# Designing a minibinder against a BlaI/MecI/CopY family regulator

The target was a BlaI/MecI/CopY family transcriptional regulator from a Candidatus Bathyarchaeota archaeon.

Target sequence: MTDPEWIDFQPHKEDLSKVLGDLEADIMKTIWTIQTGDVKTIHKHLNMERKAAVTTVATVLDRLHAKGLVQRELVKEGGIRYVYSPAMTRTQFDSTVVRNVFKGLLESFGESAISYLVQSTGIEDKEVTEALKKRLEQIKAEE

Starting minibinder: MSAQEQARALIEALARLAEEVEDPELKRAIEDFVRSAKFLLPILERRAGSEEAEINLELLVMLARARLESFKEMRRRLSQ

This is the structural model for those sequences.
């Protein structure tokens, strides 16, 4: 099941900020870079480029965890705390975003219109034509 | 012309159409499509060479071309 609510498309913003809030995007970039860290570690790396309070970073990490973008493990060494890591790679995130944006675009066209476009493109390569049909079926199945 | 270049040209044509349209609902519909397409294109270009990205680029071109034609017709009908 795709959750369209975490994909908040804002095309006037940079890359990742187009689908996440600005701070969410910066924290995800930090986590993909460091791969693992508690709130303090993430906050330290993040603040090398922008300012945010530790409590704000913790709140955003909870949101990212709820969205399935980060995973966390409770550890007791050095005090009870969560250690965060990416739940998906940047490549996996990009693929998910592309799929969801195309799903939205295709919803305005209807299934029969898309089938018509595939049939009427004049694409000579049978492999390309079959791949487009397969992609269309994929997008429809994810509803 | 590559799928990337075709997509850019079509997105630009749609953006120009949006500037010409006076009807606020049609203008917003065109702008929404342009925003989504402008978002997708750099992501697909970053992964150029993969089979998935090439197929998605061709799909984007097909959708943009179909949309440009349909939006032009909607504009024509509203001006009658």
């Amino acid at each position: 099941m795709t959750d369209p609510e975490w994909i908040d498309f804002q095309p006037h913003k940079e890359d990742l900020s187009k689908v996440l809030g600005d701070l969410e995007a910066d924290i995800m970039k930090t986590i993909w870079t460091i791969q693992t860290g508690d709130v303090k570690t993430i906050h330290k790396h993040l603040n090398m480029e922008r300012k945010a309070a530790v409590t704000t970073v913790a709140t955003v990490l909870d949101r990212l965890h709820a969205k399935g973008l980060v995973q966390r493990e409770l550890v007791k060494e050095g005090g009870i705390r969560y250690v965060y890591s990416p739940a998906m790679t940047r490549t996996q995130f990009d693929s998910t975003v592309v799929r969801n944006v195309f799903k939205g675009l295709l919803e305005s066209f209807g299934e029969s219109a898309i089938s018509y476009l595939v049939q009427s493109t004049g694409i000579e390569d049978k492999e390309v034509t079959e791949a487009l049909k397969k992609r269309l079926e994929q997008i429809k199945a994810e509803e | 012309m590559s799928a990337q270049e075709q997509a850019r040209a079509l997105i630009e044509a749609l953006a120009r159409l949006a500037e010409e349209v006076e009807d606020p609902e049609l203008k917003r519909a065109i702008e929404d499509f342009v925003r989504s397409a402008k978002f997708l294109l750099p992501i697909l270009e970053r992964r150029a060479g993969s089979e998935e990205a090439e197929i998605n680029l061709e799909l984007l071109v097909m959708l943009a071309r179909a949309r440009l034609e349909s939006f032009k017709e909607m504009r024509r009908r509203l001006s009658q």

All structures and binding effects described here were computed, and none were measured.

## 1. Arg47Tyr

With Arg47Tyr in place, the binder was predicted to outbind the starting design. The arginine, on the binder's second helix, had only grazed the target's Thr91. Tyrosine lay against Thr91 and Asp94 and hydrogen-bonded to the aspartate. A ring tipped with a hydroxyl probably suited this polar patch by offering both surface and a bonding partner. This design became the parent.

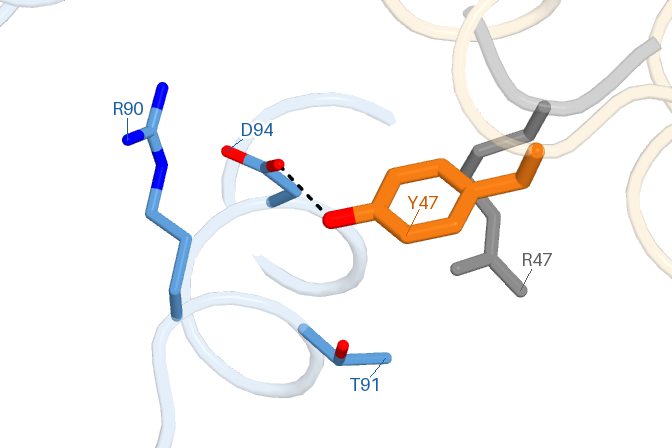
Arg47Tyr near the target's Arg90, Thr91 and Asp94, with the old side chain in gray, the new one in orange and target residues in blue. In every panel, a dashed line is a polar contact in that particular model; the text follows the consensus of the predictions, so the two can differ.

## 2. Ala66Leu

The Ala66Leu mutant preserved predicted binding. On the binder's third helix, alanine had touched the target's Leu117, and leucine reached Phe109 and Tyr116 as well. There was evidently room for a larger hydrophobic group, but filling it brought no clear benefit, so the parent stayed.

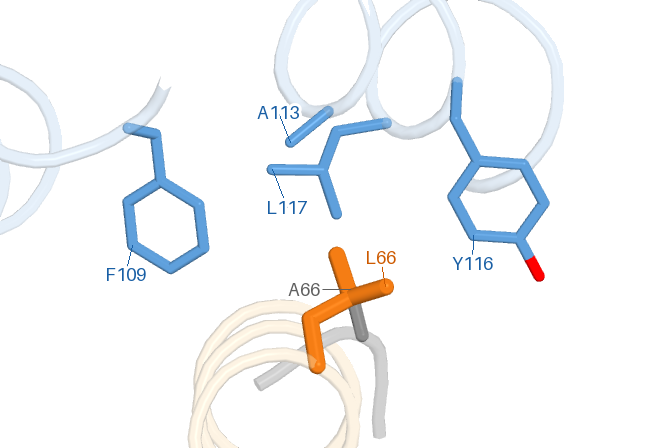
Ala66Leu beside the target's Phe109, Tyr116 and Leu117.

## 3. Tyr47Ala + Asn56Asp + Met62Phe

In this binder, Tyr47Ala + Asn56Asp + Met62Phe left modelled binding about the same. Alanine gave up the tyrosine's contacts. On the third helix, Asp56 still touched the target's Phe102 and added a salt bridge to Arg135, while Phe62 kept methionine's contact with Leu117 but traded Leu132 for Thr121. The salt bridge may have offset the lost tyrosine, though the effects could not be separated. None of the replacements was kept.

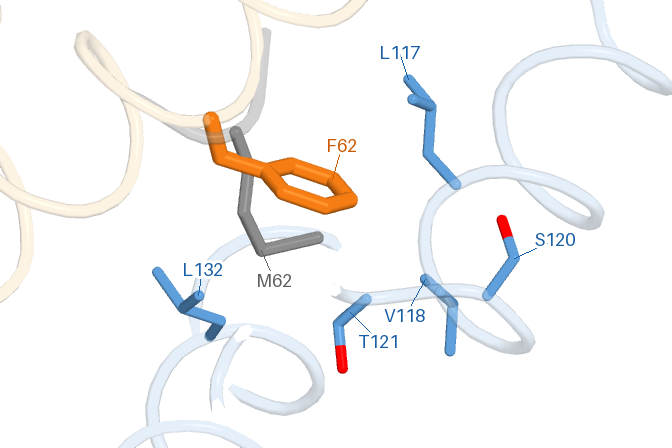
Met62Phe among the target's Leu117, Thr121 and Leu132.

## 4. Ser36Leu + Met62Phe

Upon Ser36Leu + Met62Phe, the complex was predicted to form less readily. Leu36, on the second helix, retained serine's contacts with the target's Phe9 and Leu105 and added Val101. Phe62 stayed against Leu117 but again lost Leu132. A rigid ring may have fitted less well than flexible methionine, but either replacement could have been responsible. The parent was retained.

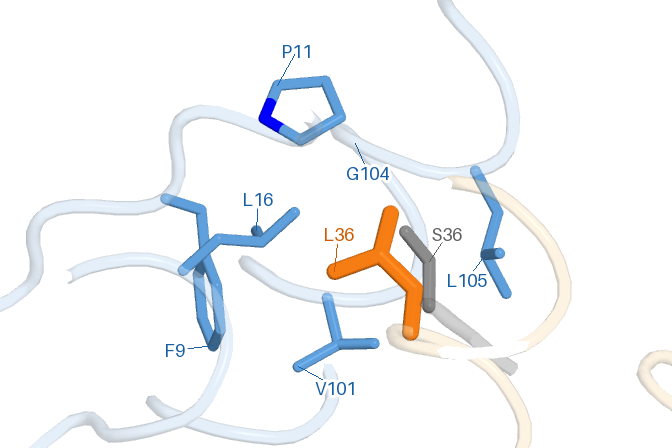
Ser36Leu facing the target's Phe9, Val101 and Leu105.

## 5. Leu40Tyr + Ile55Gly + Asn56Glu

On this prediction, Leu40Tyr + Ile55Gly + Asn56Glu would make binding much weaker. In the parent, Leu40 on the second helix had nestled against the target's Val98, Val101 and Phe102, while Ile55 met Arg135 and Asn56 met Phe102. The variant could not be placed reliably and was dropped. Crowding by tyrosine, a helix loosened by glycine and a poorly placed glutamate were all plausible causes.

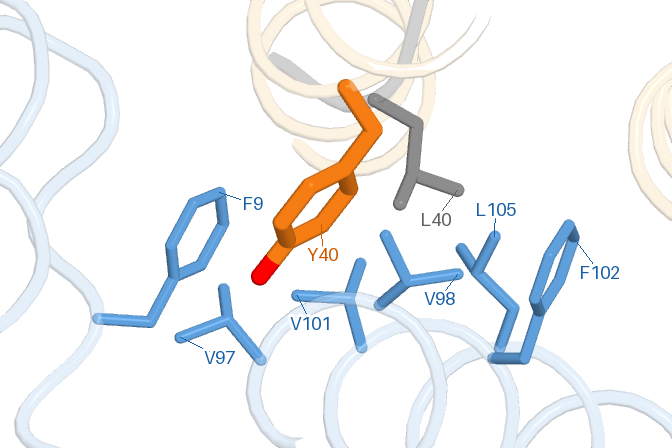
Leu40Tyr, laid onto the parent's pose, near the target's Val98, Val101 and Phe102.

## 6. Tyr47Val

With Tyr47Val in place, the binder appeared to fall far short of the parent in the prediction, and no dependable bound arrangement emerged. Valine could not supply tyrosine's hydrogen bond to the target's Asp94, but neither could the alanine tolerated in design 3. Valine's branched shape, which helices accommodate poorly, may have added a cost, or that design's other replacements may have compensated. Tyr47 stayed.

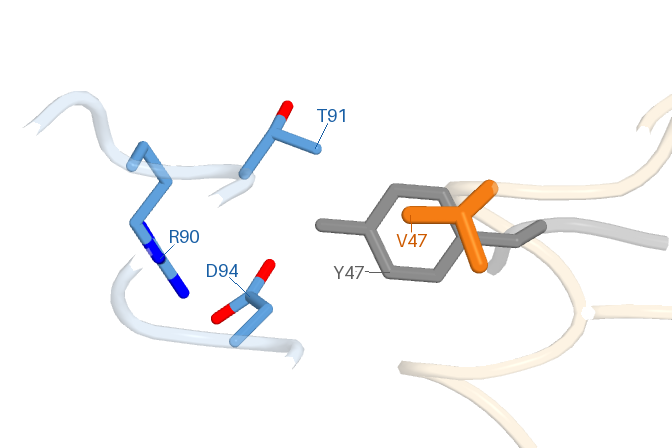
Tyr47Val near the target's Thr91 and Asp94.

## 7. Phe33Met + Leu44His + Leu63Glu

The Phe33Met + Leu44His + Leu63Glu mutant showed greatly diminished predicted binding and docked in a different way. On the second helix, position 33 moved from the target's Leu105 and Phe109 to Val98, Arg99 and Phe102. Position 44 left Val98 for Phe109 and a hydrogen bond with Ser112. On the third helix, Leu63 had sat against Phe102, Phe109 and Leu117, whereas glutamate found no lasting partner. Burying a charge there would probably be costly, although it was not tested alone. The design was discarded.

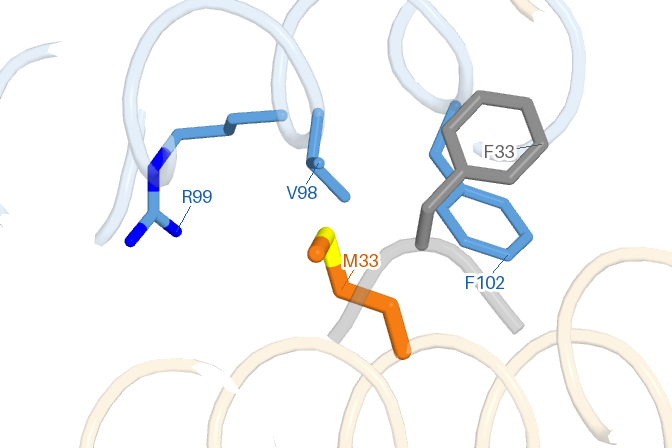
Phe33Met, with the old binder laid onto the new pose, near the target's Val98, Arg99 and Phe102.

## 8. Ala66Ile

In this binder, Ala66Ile did not appreciably alter predicted binding. Like leucine before it, isoleucine extended beyond the target's Leu117 to Phe109 and Tyr116, while the binder's Met62 lost touch with Leu132. Extra hydrophobic bulk at this position again seemed to earn little, and the parent kept its alanine.

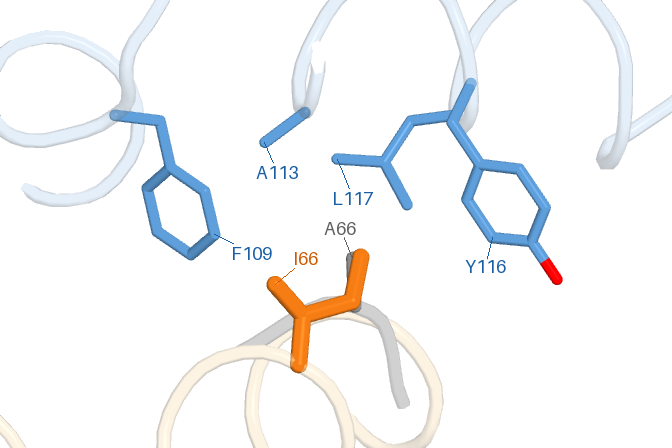
Ala66Ile beside the target's Phe109, Tyr116 and Leu117.

## 9. Ser36Thr + Leu59Ala

Upon Ser36Thr + Leu59Ala, the modelled complex formed less readily. Threonine touched the target's Phe9 and Leu105 just as serine had. Leu59, on the third helix, had spanned Phe102 and Leu136, but alanine reached only Phe102, and the binder's Met62 swapped Leu132 for Ser120. A gap left by the shorter side chain at 59 seemed the likelier cause, though this was not isolated. The parent was unchanged.

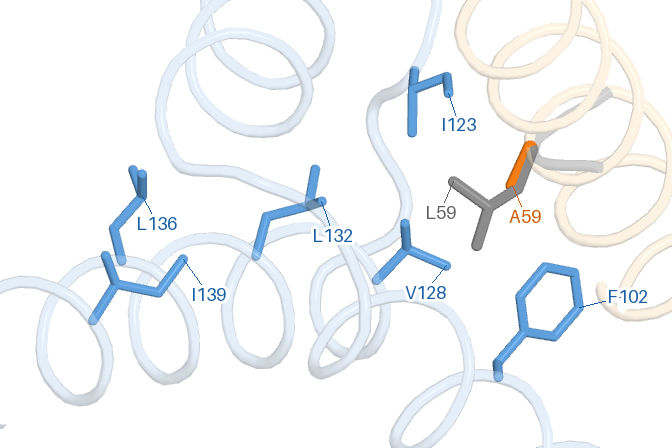
Leu59Ala among the target's Phe102, Leu132 and Leu136.

## 10. Leu40Gly

On this prediction, Leu40Gly would make binding far weaker. Leucine had covered the target's Val98, Val101 and Phe102, whereas glycine merely brushed Val101. The binder's Tyr47 also slipped off Thr91. In this parent, losing the side chain probably left a hydrophobic hollow unfilled and may have made the helix more flexible. Leu40 was retained.

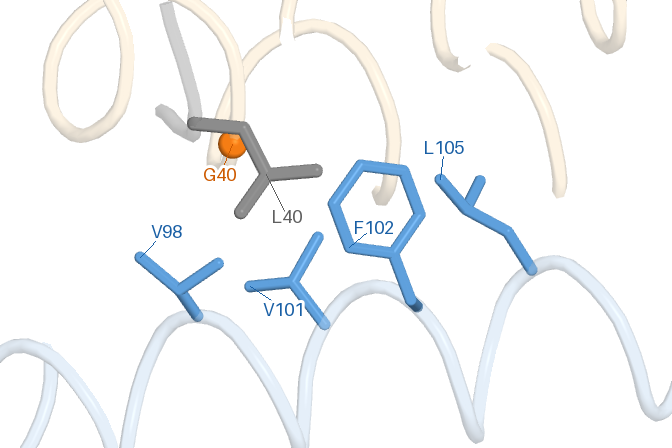
Leu40Gly opposite the target's Val98, Val101 and Phe102.

## 11. Phe33Ile + Phe39Trp

With Phe33Ile + Phe39Trp in place, the binder was expected to underperform the parent by a wide margin. On the second helix, Phe33 had rested against the target's Leu105 and Phe109, and Phe39 among Phe9, Lys18, Val97 and Val101. The variant had no trustworthy docked structure and was set aside. Both replacements were still hydrophobic, which suggested that shape mattered at one or both sites.

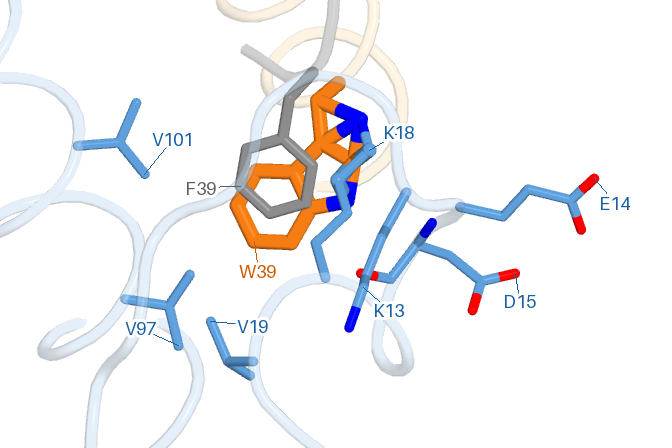
Phe39Trp near the target's Lys18, Val97 and Val101.

## 12. Ser36Leu + Asn56Asp

The Ser36Leu + Asn56Asp mutant showed enhanced predicted binding and became the new parent. Leu36 added the target's Val101 and Gly104 to its contacts with Phe9 and Leu105. Asp56 stayed against Phe102 and formed the salt bridge to Arg135. Elsewhere, the binder's Ala66 gained Phe109 and Met62 lost Leu132.

A hydrophobic residue facing a greasy patch and an acid facing an arginine both made chemical sense, though neither was tried alone. Each had appeared earlier without a gain, in designs 3 and 4, so their shared companion Met62Phe may have masked a benefit.

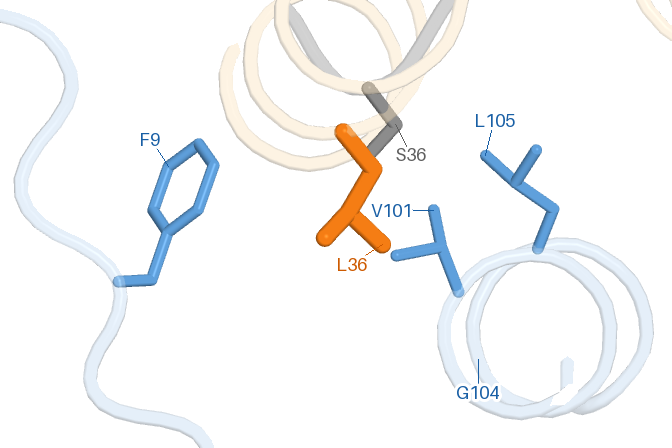
Ser36Leu against the target's Phe9, Val101, Gly104 and Leu105.

## 13. Leu40Gly + Ser70Gln

In this binder, Leu40Gly + Ser70Gln made little difference to computed binding. Glycine again gave up the target's Val98 and Phe102 and only skimmed Val101. Gln70, on the third helix, just reached Phe109, where serine had had no partner. The binder's Ile43 gained Val97, and Leu36 lost Val101.

These contacts did not explain the contrast with design 10. The newer parent or Gln70 may have cushioned the loss, so the need for Leu40 appeared to depend on context. Neither replacement was carried forward.

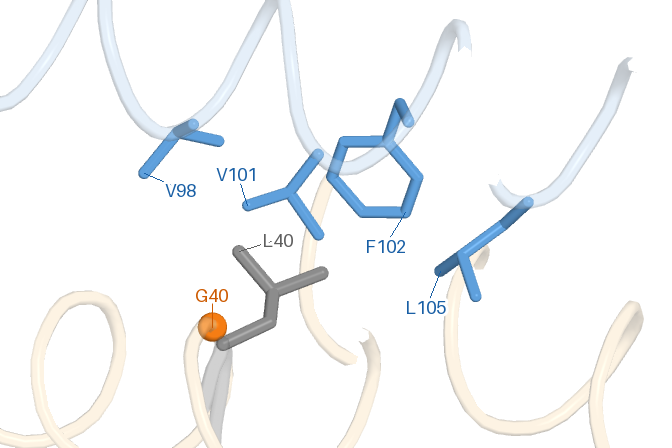
Leu40Gly across from the target's Val98, Val101, Phe102 and Leu105.

## 14. Leu44Val + Asp56Glu

Upon Leu44Val + Asp56Glu, the complex was predicted to form far less readily, and its geometry was uncertain. Leu44 had leaned on the target's Val98, and Asp56 had touched Phe102 while pairing with Arg135. Valine shortened one side chain, and glutamate lengthened the other without changing its charge. Glu56 had also featured in the steep drop of design 5, which cast suspicion on it without establishing blame. The parent stayed.

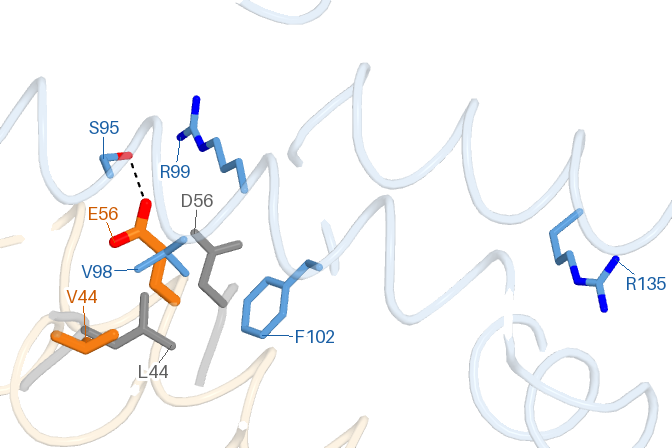
Asp56Glu and Leu44Val near the target's Val98, Phe102 and Arg135.

## 15. Lys27Arg + Pro42Gly + Ser70Gln

On this prediction, Lys27Arg + Pro42Gly + Ser70Gln would make binding stronger. None of these positions held a persistent contact with the target before or after, so direct interactions did not account for the gain. The binder's Ile43 picked up the target's Val97, while Leu36 lost Gly104. Removing a proline from the second helix might have let it settle differently, but that was only a guess. All three replacements passed into the new parent.

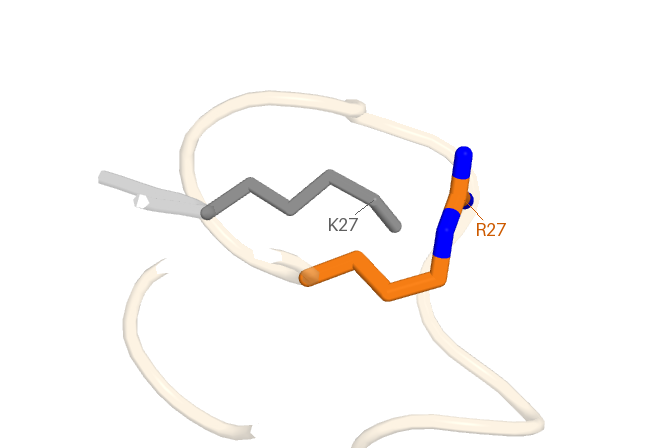
Lys27Arg, with no target residue close enough to be drawn.

## 16. Phe39Glu + Ala66Val

With Phe39Glu + Ala66Val in place, the binder appeared far inferior to the parent in the prediction, and it shifted on the target. Glu39 abandoned the target's Phe9, Lys18, Val97 and Val101 for Leu16. Val66 kept Phe109 but exchanged Leu117 for Tyr116, and the binder's Leu59 and Leu60 lost Leu132 and Phe102, respectively. Larger residues at 66 had been tolerated, so putting a charge in a largely hydrophobic site at 39 was the more probable cause. The design was not kept.

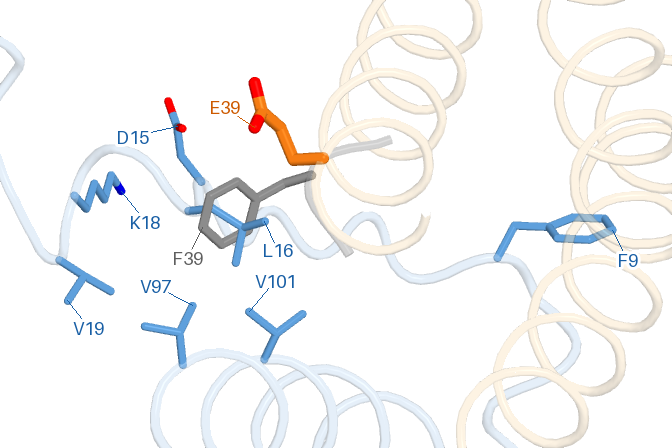
Phe39Glu near the target's Phe9, Leu16, Lys18, Val97 and Val101.

## 17. Leu63Val

The Leu63Val mutant showed diminished predicted binding. Leucine had reached the target's Phe102, Leu106 and Phe109, but valine touched only Phe109. Among other adjustments, the binder's Ile55 and Leu59 both drew away from Leu132. As the sole replacement, this suggested that position 63 needed reach as well as hydrophobicity. The parent kept Leu63.

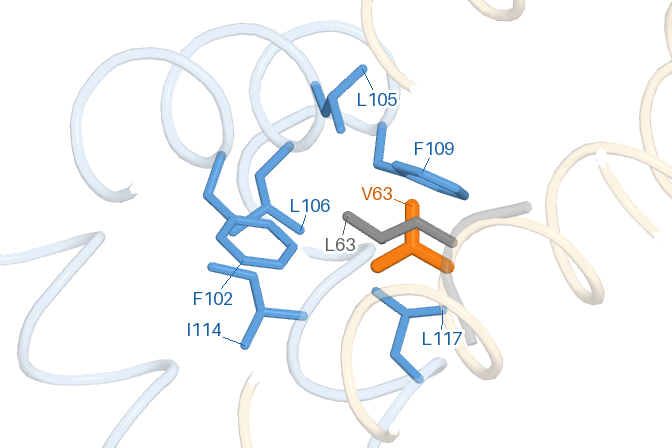
Leu63Val facing the target's Phe102, Leu106 and Phe109.

## 18. Met62Glu + Leu63Gln

In this binder, Met62Glu + Leu63Gln sharply reduced modelled binding and displaced the binder. Glu62 kept the target's Leu117, traded Val118 for Thr121 and hydrogen-bonded to Ser120. Gln63 left Phe102, Leu106 and Phe109 and made only glancing contact with Ala113. The binder's Arg67 also lost its hydrogen bond to Ser108. The new bond apparently could not make up for polar groups on this hydrophobic face, and the parent stood.

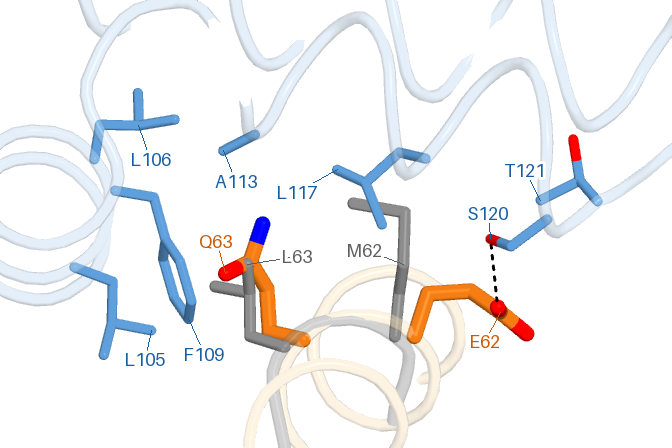
Leu63Gln and Met62Glu near the target's Phe109, Ala113, Leu117 and Ser120.

## 19. Leu36Val + Leu63Met

Upon Leu36Val + Leu63Met, the complex was predicted to form about as readily. Valine preserved leucine's contacts with the target's Phe9 and Leu105. Met63 kept Phe102, Leu106 and Phe109 and added Leu105 and Leu117, consistent with a site that accepts long nonpolar side chains. Gains and losses elsewhere may have balanced, with the binder's Met62 reaching Leu132 as Ile55 left it. The parent was retained.

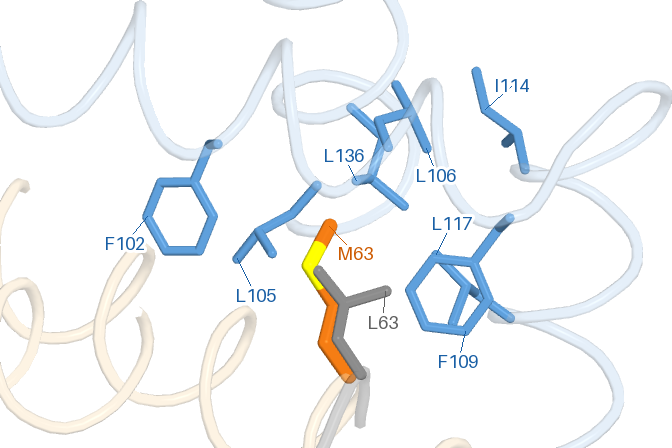
Leu63Met among the target's Phe102, Leu105, Leu106, Phe109 and Leu117.

## The final design and what the target wants

Design 15 was the best overall, carrying Lys27Arg + Ser36Leu + Pro42Gly + Arg47Tyr + Asn56Asp + Ser70Gln. It was predicted to bind far better than the starting design, with a confidently modelled interface.

Final sequence: MSAQEQARALIEALARLAEEVEDPELRRAIEDFVRLAKFLLGILERYAGSEEAEIDLELLVMLARARLEQFKEMRRRLSQ

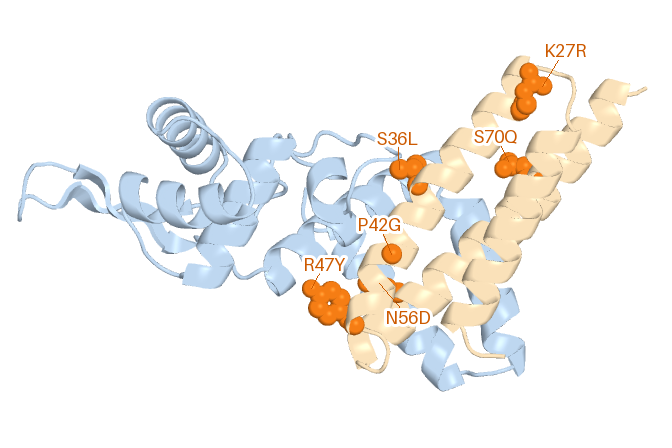
The final complex, with the target in pale blue, the binder in pale orange and side chains that differ from the start as orange spheres.

The predictions favored a well-fitted hydrophobic face across two binder helices. On the second helix, Phe33, Leu36, Phe39, Leu40, Ile43 and Leu44 covered the target's Phe9 and the stretch from Val97 to Leu105. On the third, Leu59, Leu60, Met62 and Leu63 met Phe102, Leu106, Phe109, Leu117, Val118, Leu132 and Leu136. Position 63 did best with a long nonpolar side chain, leucine or methionine. Leucine was the safer choice at 40, while extra bulk at 66 added nothing clear.

Around that face, the predictions favored matched polar partners. The binder's Tyr47, the only gain traced to a single replacement, hydrogen-bonded to the target's Asp94, and Asp56 paired with Arg135. The binder's Arg46 and Arg67 were never varied, but the former made salt bridges to the target's Asp15 and Asp94, and the latter a hydrogen bond to Ser108.

The clearest replacements to avoid were valine at binder positions 47 and 63 and, depending on the background, glycine at 40. With less certainty, because they came in combinations, the predictions also disfavored charged or polar residues at 39, 62 and 63, glutamate at 56, alanine at 59, phenylalanine at 62 and reshaping the aromatic pair at 33 and 39.